# A nanobody against the strand surface of a UPF0235 protein

How does a binder grip a surface where small hydrophobic side chains lie among charged residues and exposed backbone groups? It has to cover the nonpolar parts while offering partners to the polar groups that give up their water. This is the problem posed by a site, built largely of strands, on UPF0235 protein E3J70_07340 from Candidatus Heimdallarchaeota archaeon.

Target sequence: MVLRDTISESENNVVLQLQVKPNSKKQEIIVDSFDKKITVFVKAQPDKGKANKELLKFMAKILEKTTSDISIVAGQTSRDKTIIVRNDSKQNVERKILEFERQ

Starting nanobody (VHH): QVQLVESGGGLVQAGGSLRLSCAASGFTSDNLIYRWYRQAPGKEREWVAAIEVRYDSTYYADSVKGRFTISRDNAKNTVYLQMNSLKPEDTAVYYCNVGEIDDGIIVEEYWGQGTQVTVSA

Here is the predicted structure of the unmutated complex.
Amino acid sequence: MVLRDTISESENNVVLQLQVKPNSKKQEIIVDSFDKKITVFVKAQPDKGKANKELLKFMAKILEKTTSDISIVAGQTSRDKTIIVRNDSKQNVERKILEFERQ
Amino acid sequence: QVQLVESGGGLVQAGGSLRLSCAASGFTSDNLIYRWYRQAPGKEREWVAAIEVRYDSTYYADSVKGRFTISRDNAKNTVYLQMNSLKPEDTAVYYCNVGEIDDGIIVEEYWGQGTQVTVSA
């Protein structure tokens, strides 16, 4: 599966482009390899502070990282978000997302 | 009081270069992220580049990777965007943005007024 424009590298860090859907019944991550989109569903209302905090915690769980390893660098108020994962590789991040999605 | 002042925009021919500056003052936190955004006519504002102060790490959108470089002058609290190999599609108003980070989340953010970059064919 190729997620070229959705997952990229910068130095020793990974940049993720995500679409976030708040106010969901459960947390989940869906990869659409045809559209090259990653969608993350969170339970929190679209209150930017709460949904963003839940997003970071969920992504940390998926990527087997801590929340201090992850930051939202763009899209604070939109559903299209850019996230940094520190000290990782594109290959490892893609693998972990796909493994988690298959559960 | 937080102040962000952008400069360096202008008109340049395709293939040329420009350097944007963002002078920042009034921050009390050292956990900051500086970002450049741009907005072309009729399009949504899009993220271009970021630099995290705490980690001294830089990040780029795919559309500018390899052509643009974000950097920071530690002594002057000034962030730069060096734009090389400019294309007409880089034409936009460029905005400096600073976010204060607490626990991985931006809890405050500030915007500059923007500086126009026009790239002619």
């Amino acid at each position: 599966m190729v997620l070229r424009d959705t997952i990229s590298e910068s130095e020793n860090n990974v940049v993720l482009q995500l679409q976030v859907k708040p106010n969901s019944k459960k947390q989940e991550i869906i990869v659409d390899s045809f559209d090259k989109k990653i969608t993350v569903f969170v339970k929190a209302q679209p209150d930017k502070g709460k949904a963003n905090k839940e997003l970071l915690k969920f992504m940390a769980k998926i990527l087997e990282k801590t929340t201090s390893d992850i930051s939202i660098v763009a899209g604070q108020t939109s559903r299209d978000k850019t996230i940094i994962v520190r000290n990782d590789s594109k290959q490892n991040v893609e693998r972990k997302i796909l493994e988690f999605e298959r559960q | 009081q937080v102040q962000l002042v952008e400069s360096g925009g202008g008109l340049v021919q395709a293939g040329g270069s420009l350097r944007l500056s963002c002078a920042a003052s009034g921050f009390t936190s050292d956990n900051l992220i500086y970002r450049w955004y741009r907005q072309a006519p009729g399009k949504e504002r899009e993220w271009v580049a970021a630099i995290e102060v705490r980690y001294d790490s830089t990040y780029y959108a795919d559309s500018v990777k390899g052509r643009f470089t974000i950097s920071r002058d530690n002594a002057k609290n000034t962030v730069y965007l060096q734009m090389n190999s400019l294309k007409p599609e880089d034409t936009a108003v460029y905005y400096c943005n600073v976010g204060e980070i607490d626990d991985g989340i931006i809890v405050e953010e500030y915007w500059g007024q923007g500086t126009q970059v026009t790239v002619s064919a």

Every structure and binding outcome described here is computed rather than measured. Residues are numbered sequentially along each chain, without an antibody numbering scheme.

In the starting model, the binder's CDR1 loop meets target Val73, CDR2 reaches from target Ser10 across to Ser71 and Arg86, and CDR3 touches target Asn52, Lys53 and Gln76. Each candidate is made from the best design so far and compared with it. Its mutations carry forward only if the modelled interaction gets stronger.

## CDR2 and its neighbours around target Arg86

The first candidate changes binder Glu52 to Asn and Ile105 to Trp. The glutamate hydrogen-bonds to target Ser71 and forms a salt bridge with Arg86, while the isoleucine rests on target Asn52 and Lys53. The modelled interaction gets weaker, and no reliable pose emerges. Losing the charge pair or crowding the target helix could each be responsible.

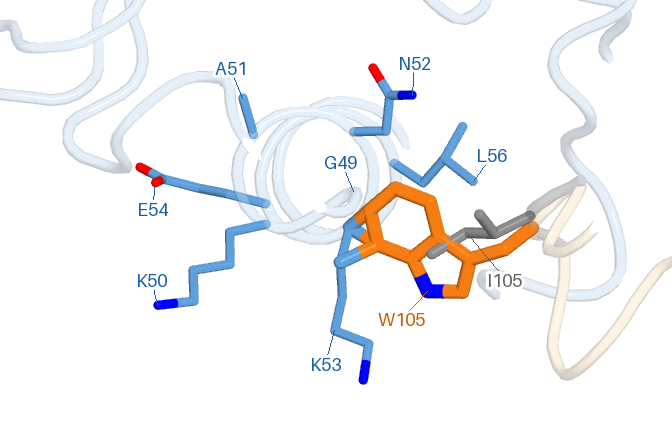
Binder Ile105 to Trp near target Asn52, Lys53 and Leu56, with the old side chain gray, the new one orange and target residues blue. Throughout, dashed lines are the polar contacts of just the one model drawn; some don't hold up in repeat predictions, and the text doesn't count them.

Binder Tyr55, which lies against target Arg86, next becomes Trp. Predicted strength stays about the same, so tyrosine remains. Tryptophan leans on the same arginine, suggesting that either aromatic face suits its flat, charged end.

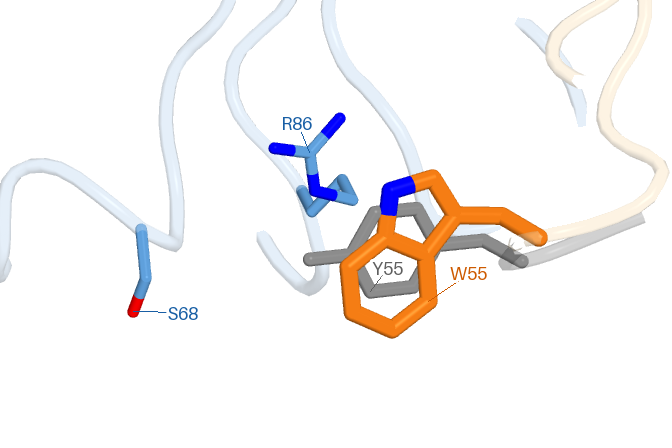
Binder Tyr55 to Trp beside target Ser68 and Arg86.

Another candidate takes the same partner of target Arg86 and changes it from Tyr55 to Gly. This weakens the modelled interaction and leaves the binder's placement uncertain. Glycine has no side chain to lay against the arginine, and it may also loosen the loop.

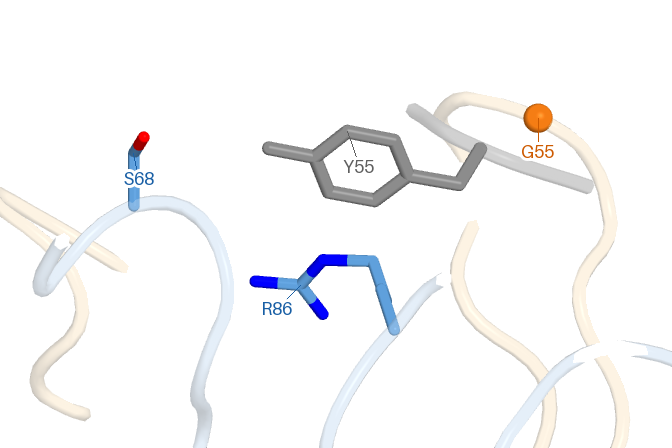
Binder Tyr55 to Gly, overlaid on the earlier pose, with target Ser68 and Arg86.

## Across the CDR loops

Binder Ser57 to Ala comes together with Ile101 to Met. The serine only grazes target Asn13, and the isoleucine has no lasting contact. The modelled interaction becomes much stronger, making this the best design so far. Ala57 still grazes target Asn13, and Met101 just reaches target Ser71 and Ile72. Elsewhere, binder Tyr59 gains contact with target Val73, and binder Gly104 forms a backbone-to-backbone hydrogen bond with target Ile72. The benefit may come from better-seated loops, though neither mutation can be credited alone.

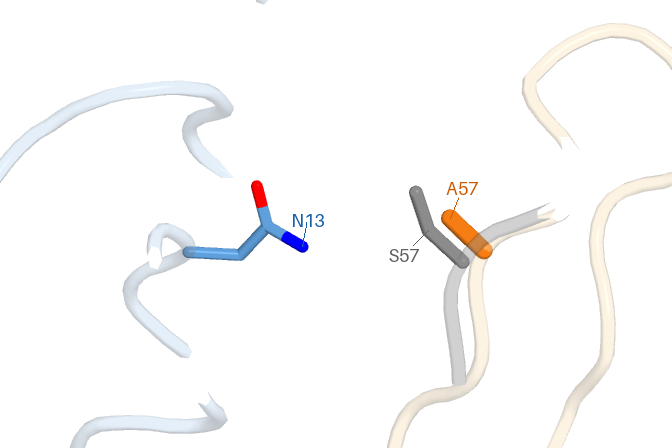
Binder Ser57 to Ala next to target Asn13.

Binder Arg54 to Ala alters a CDR2 residue with no steady target partner. The modelled interaction holds level. Alanine makes no steady contact either, although binder Tyr55 gains a hydrogen bond to target Arg86 and binder Ile106 meets target Val73. The side chain at position 54 appears to contribute little.

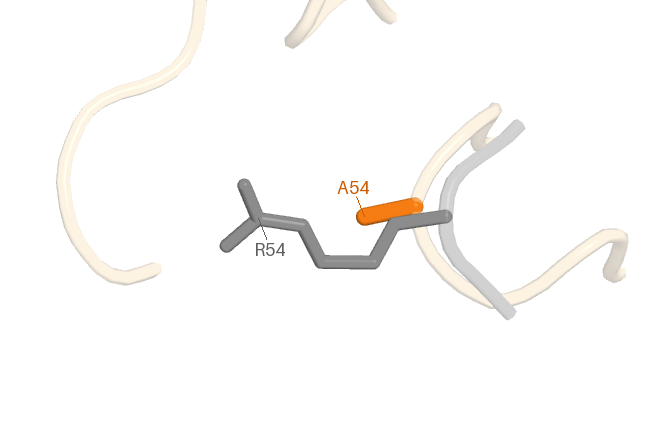
Binder Arg54 to Ala, with no target residue near enough to draw.

The next candidate pairs binder Ile33 to Val with Gly104 to Ser. The isoleucine sits on target Val73, and the glycine bonds to the backbone of target Ile72. There is no appreciable change in predicted strength. Both contacts survive, and the serine adds packing on target Ser71 and a hydrogen bond to the Ile70 backbone. Other contacts appear too, but binder Arg35 loses a hydrogen bond to target Gln76, and binder Trp47 leaves target Ala74 and Thr82. Gains and losses plausibly cancel.

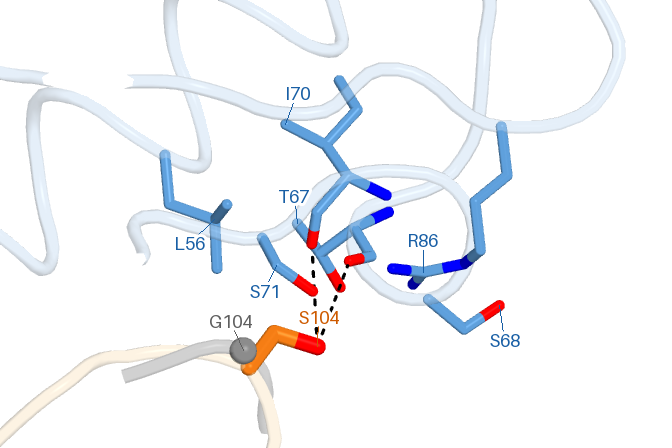
Binder Gly104 to Ser near target Leu56, Ile70 and Ser71.

Binder Tyr55 to Glu replaces the ring lying on target Arg86 with an acid. The modelled interaction is far weaker, with no dependable pose. Glutamate could in principle pair with arginine, but the Trp, Gly and Glu results together suggest that this position needs a broad aromatic surface more than an opposite charge.

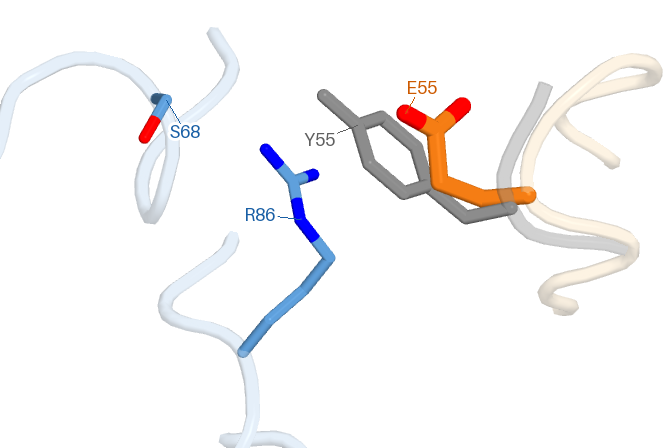
Binder Tyr55 to Glu, overlaid on the earlier pose, with target Ser68 and Arg86.

In CDR1, binder Ile33 to Leu reshapes the side chain touching target Val73. Predicted binding is essentially unchanged. Leucine keeps that contact, while binder Tyr59 loses its own with the same valine. Position 33 seems to accept different aliphatic shapes.

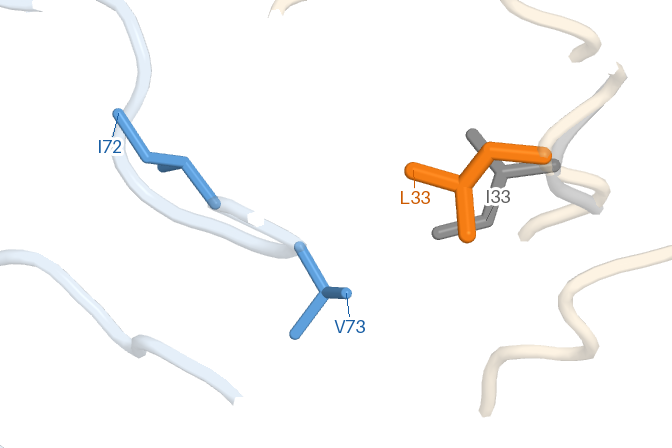
Binder Ile33 to Leu beside target Ile72 and Val73.

Binder Tyr55 to Gln and Gly104 to Met alter the partners of target Arg86 and the target Ile72 backbone, respectively. Together they weaken the modelled interaction sharply, and the binder cannot be placed with confidence. Loss of the aromatic ring fits the earlier results, though methionine may also be too large where serine fits.

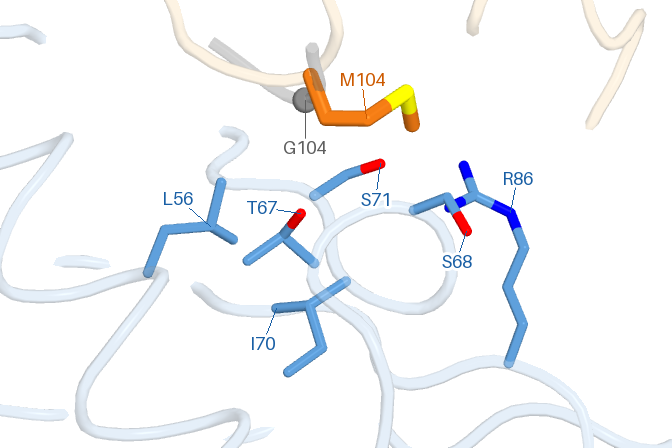
Binder Gly104 to Met near target Leu56, Ile70 and Ser71.

## CDR3 along the target strand and helix

Binder Glu100, which has no steady target contact, changes to Tyr. The modelled interaction gets stronger, and Tyr100 joins the best design so far. The tyrosine has no steady partner either, so contacts do not explain the gain. An effect on loop shape or overall charge is possible.

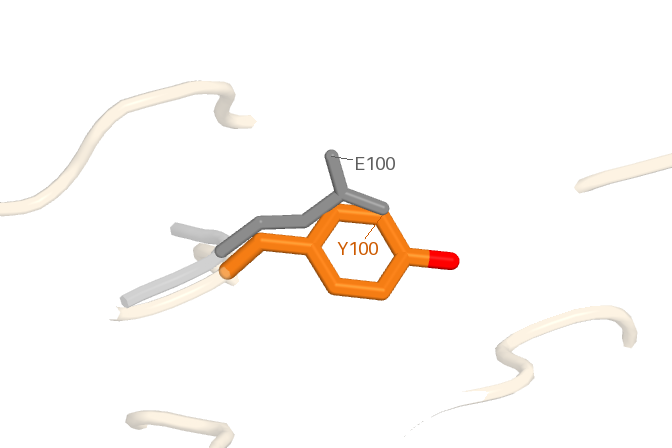
Binder Glu100 to Tyr, with no target residue near enough to draw.

Binder Asp103 to Val accompanies Ile106 to Tyr. The aspartate brushes target Leu56, and the isoleucine rests against target Gln76. A much weaker modelled interaction follows, without a trustworthy pose. The ring may be too bulky beside the target strand, but its effect cannot be separated from the valine's.

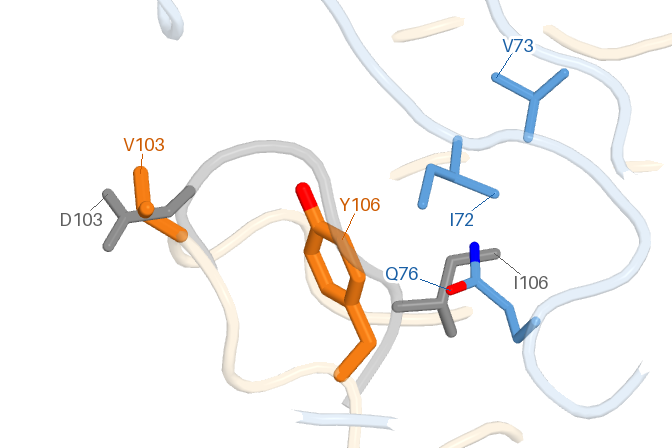
Binder Ile106 to Tyr and Asp103 to Val, overlaid on the earlier pose, with target Ile72, Val73 and Gln76.

Binder Ile106 to Pro changes that neighbour of target Gln76 on its own. This strengthens the modelled interaction and is carried forward. Proline touches target Ile72 as well as Gln76, and binder Glu109 gains a hydrogen bond to that glutamine. Because its ring restricts the backbone, proline may hold CDR3 in a shape that fits the strand.

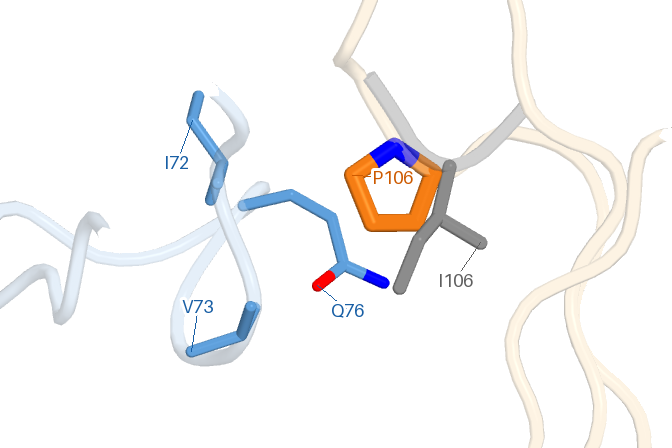
Binder Ile106 to Pro beside target Ile72, Val73 and Gln76.

Next come binder Gly104 to Tyr and Ile105 to Glu. The glycine bonds to the target Ile72 backbone, and the isoleucine now nestles among target Asn52, Lys53, Leu56 and Ile72. The modelled interaction gets far weaker, and the pose shifts. Tyr104 bonds backbone to backbone with target Gly49 and touches Leu56, while Glu105 lies against target Lys48 and Gly49. Binder Trp47 loses target Val73, and binder Glu52 and Tyr55 lose hydrogen bonds to target Ser71 and Ser68. Added bulk, a charge in place of a hydrophobic anchor, or both probably displace the loop.

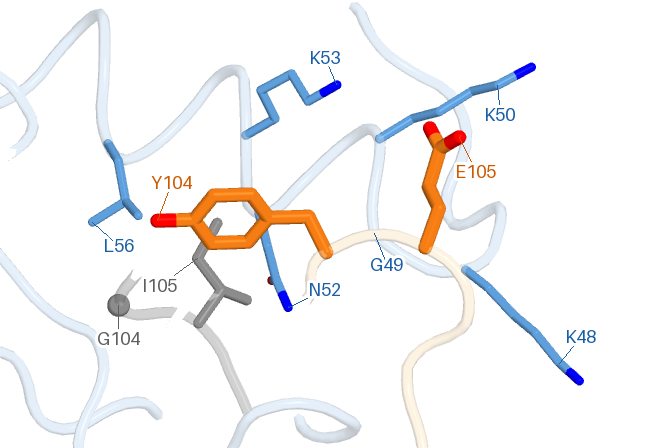
Binder Ile105 to Glu and Gly104 to Tyr, with the earlier binder overlaid, near target Lys48, Gly49, Lys53 and Leu56.

## The rim and the contacts around target Gln76

Binder Thr58 to Met changes a residue that now only skims target Ser10, Glu11 and Asn13. The modelled interaction is neither clearly stronger nor weaker. Methionine skims the same residues, apparently finding nowhere to bury its longer side chain on this polar rim.

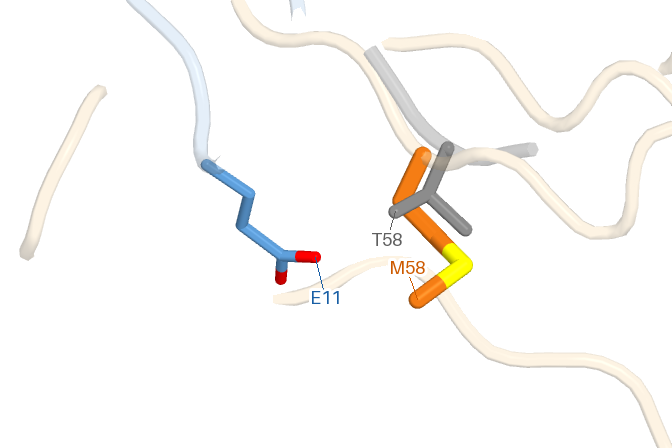
Binder Thr58 to Met near target Glu11.

Binder Pro106, in contact with target Ile72 and Gln76, becomes Val. The modelled interaction weakens, so proline stays. Valine keeps only target Gln76, and the hydrogen bond from binder Glu109 disappears. This resembles the arrangement with isoleucine and supports the idea that proline's geometry matters more than hydrophobicity alone.

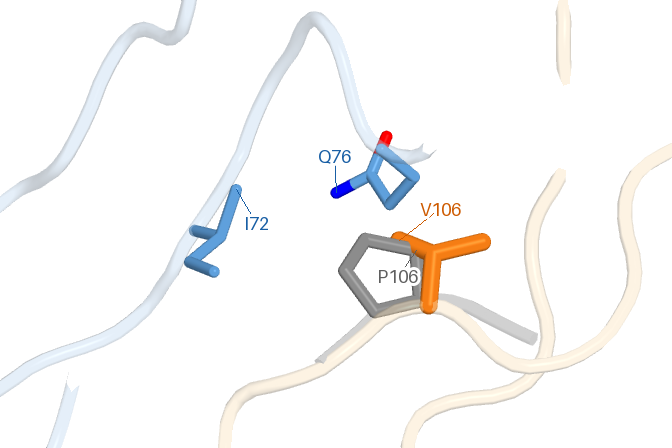
Binder Pro106 to Val beside target Ile72 and Gln76.

Binder Asp103 to Gly removes a side chain in glancing contact with target Leu56. Predicted strength hardly moves. Glycine has no steady contact, so the aspartate's light touch probably adds little.

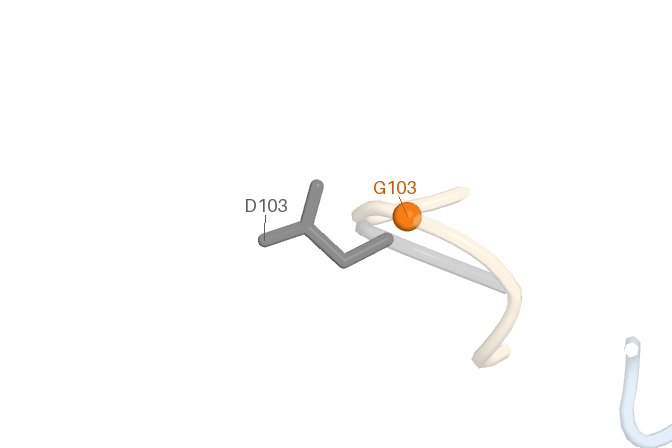
Binder Asp103 to Gly, with no target residue near enough to draw.

Binder Arg35 to Lys changes a residue that hydrogen-bonds to target Gln76 and the backbone of Val73. The result is a weaker modelled interaction. Lysine retains the backbone bond but loses the glutamine. Arginine's branched end can probably bridge these partners in a way that lysine's amine cannot, despite their equal charge.

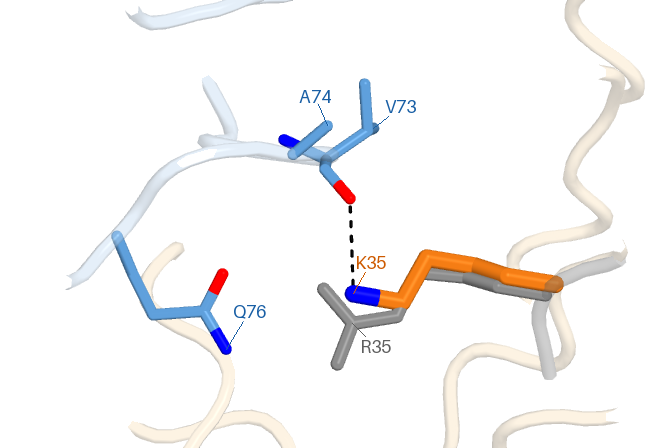
Binder Arg35 to Lys near target Val73, Ala74 and Gln76.

Binder Asp102 to Tyr is combined with Pro106 to Ala. The aspartate has no regular partner, while the proline lies on target Ile72 and Gln76. The modelled interaction weakens greatly. Tyrosine finds no steady contact, alanine keeps only the glutamine, and binder Trp47, Glu52 and Tyr55 each lose contacts. Releasing the proline's constraint may unsettle the wider interface, although the tyrosine could share the blame.

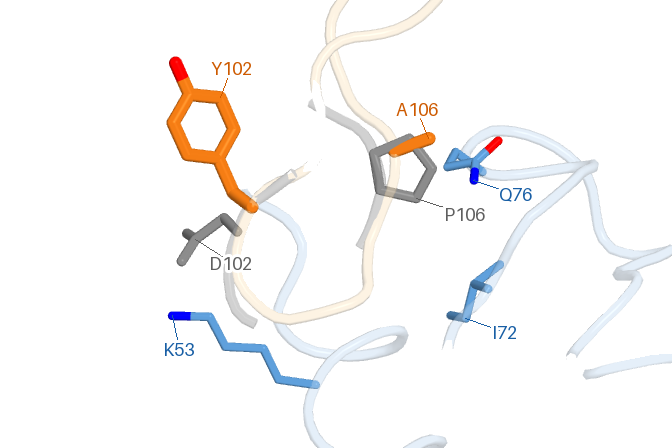
Binder Pro106 to Ala and Asp102 to Tyr with target Lys53, Ile72 and Gln76.

Binder Thr58 to Asp puts an acid where threonine lightly touches target Ser10, Glu11 and Asn13. The modelled interaction remains about as strong, and threonine is retained. Aspartate brushes only target Ser10, which again suggests a tolerant rim position.

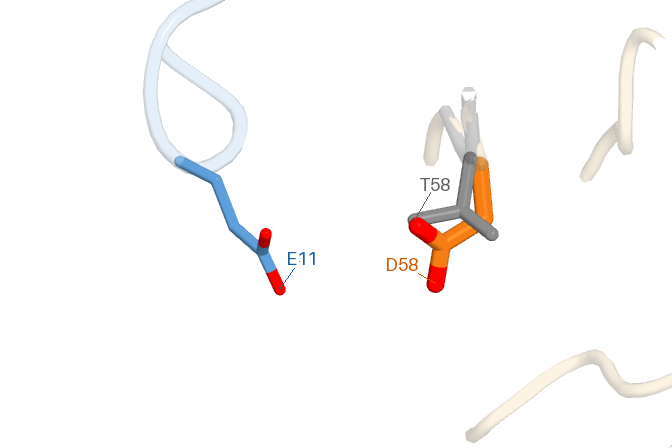
Binder Thr58 to Asp near target Glu11.

## The whole interface

The best design overall carries Ser57 to Ala, Glu100 to Tyr, Ile101 to Met and Ile106 to Pro. Its modelled interaction is much stronger than that of the starting design, and its interface is predicted with confidence.

Final sequence: QVQLVESGGGLVQAGGSLRLSCAASGFTSDNLIYRWYRQAPGKEREWVAAIEVRYDATYYADSVKGRFTISRDNAKNTVYLQMNSLKPEDTAVYYCNVGYMDDGIPVEEYWGQGTQVTVSA

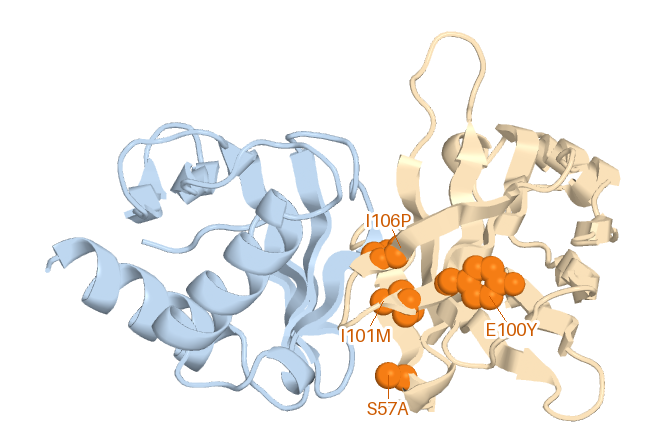
The final complex, with the target pale blue, the binder pale orange and side chains that differ from the start as orange spheres.

The predictions favor a binder that surrounds target Val73 with nonpolar surface, here from Ile33, Trp47 and Tyr59, and bridges that valine's backbone to target Gln76 with Arg35. Around target Arg86, they favor an aromatic ring at binder position 55, alongside the salt bridge from Glu52, whose contribution is not tested alone. In CDR3, they favor a small residue at 104 that pairs with the target Ile72 backbone, an aliphatic side chain at 105 against the helix, and proline at 106. The evidence for 104 and 105 comes only from paired mutations.

Binder Tyr100 and the combination of Ala57 and Met101 are also favored despite little direct contact, while positions 54, 58 and 103 tolerate the single mutations tried. The predictions argue against removing the ring at 55, using lysine at 35, replacing proline at 106, or adding bulk and charge across 104 and 105.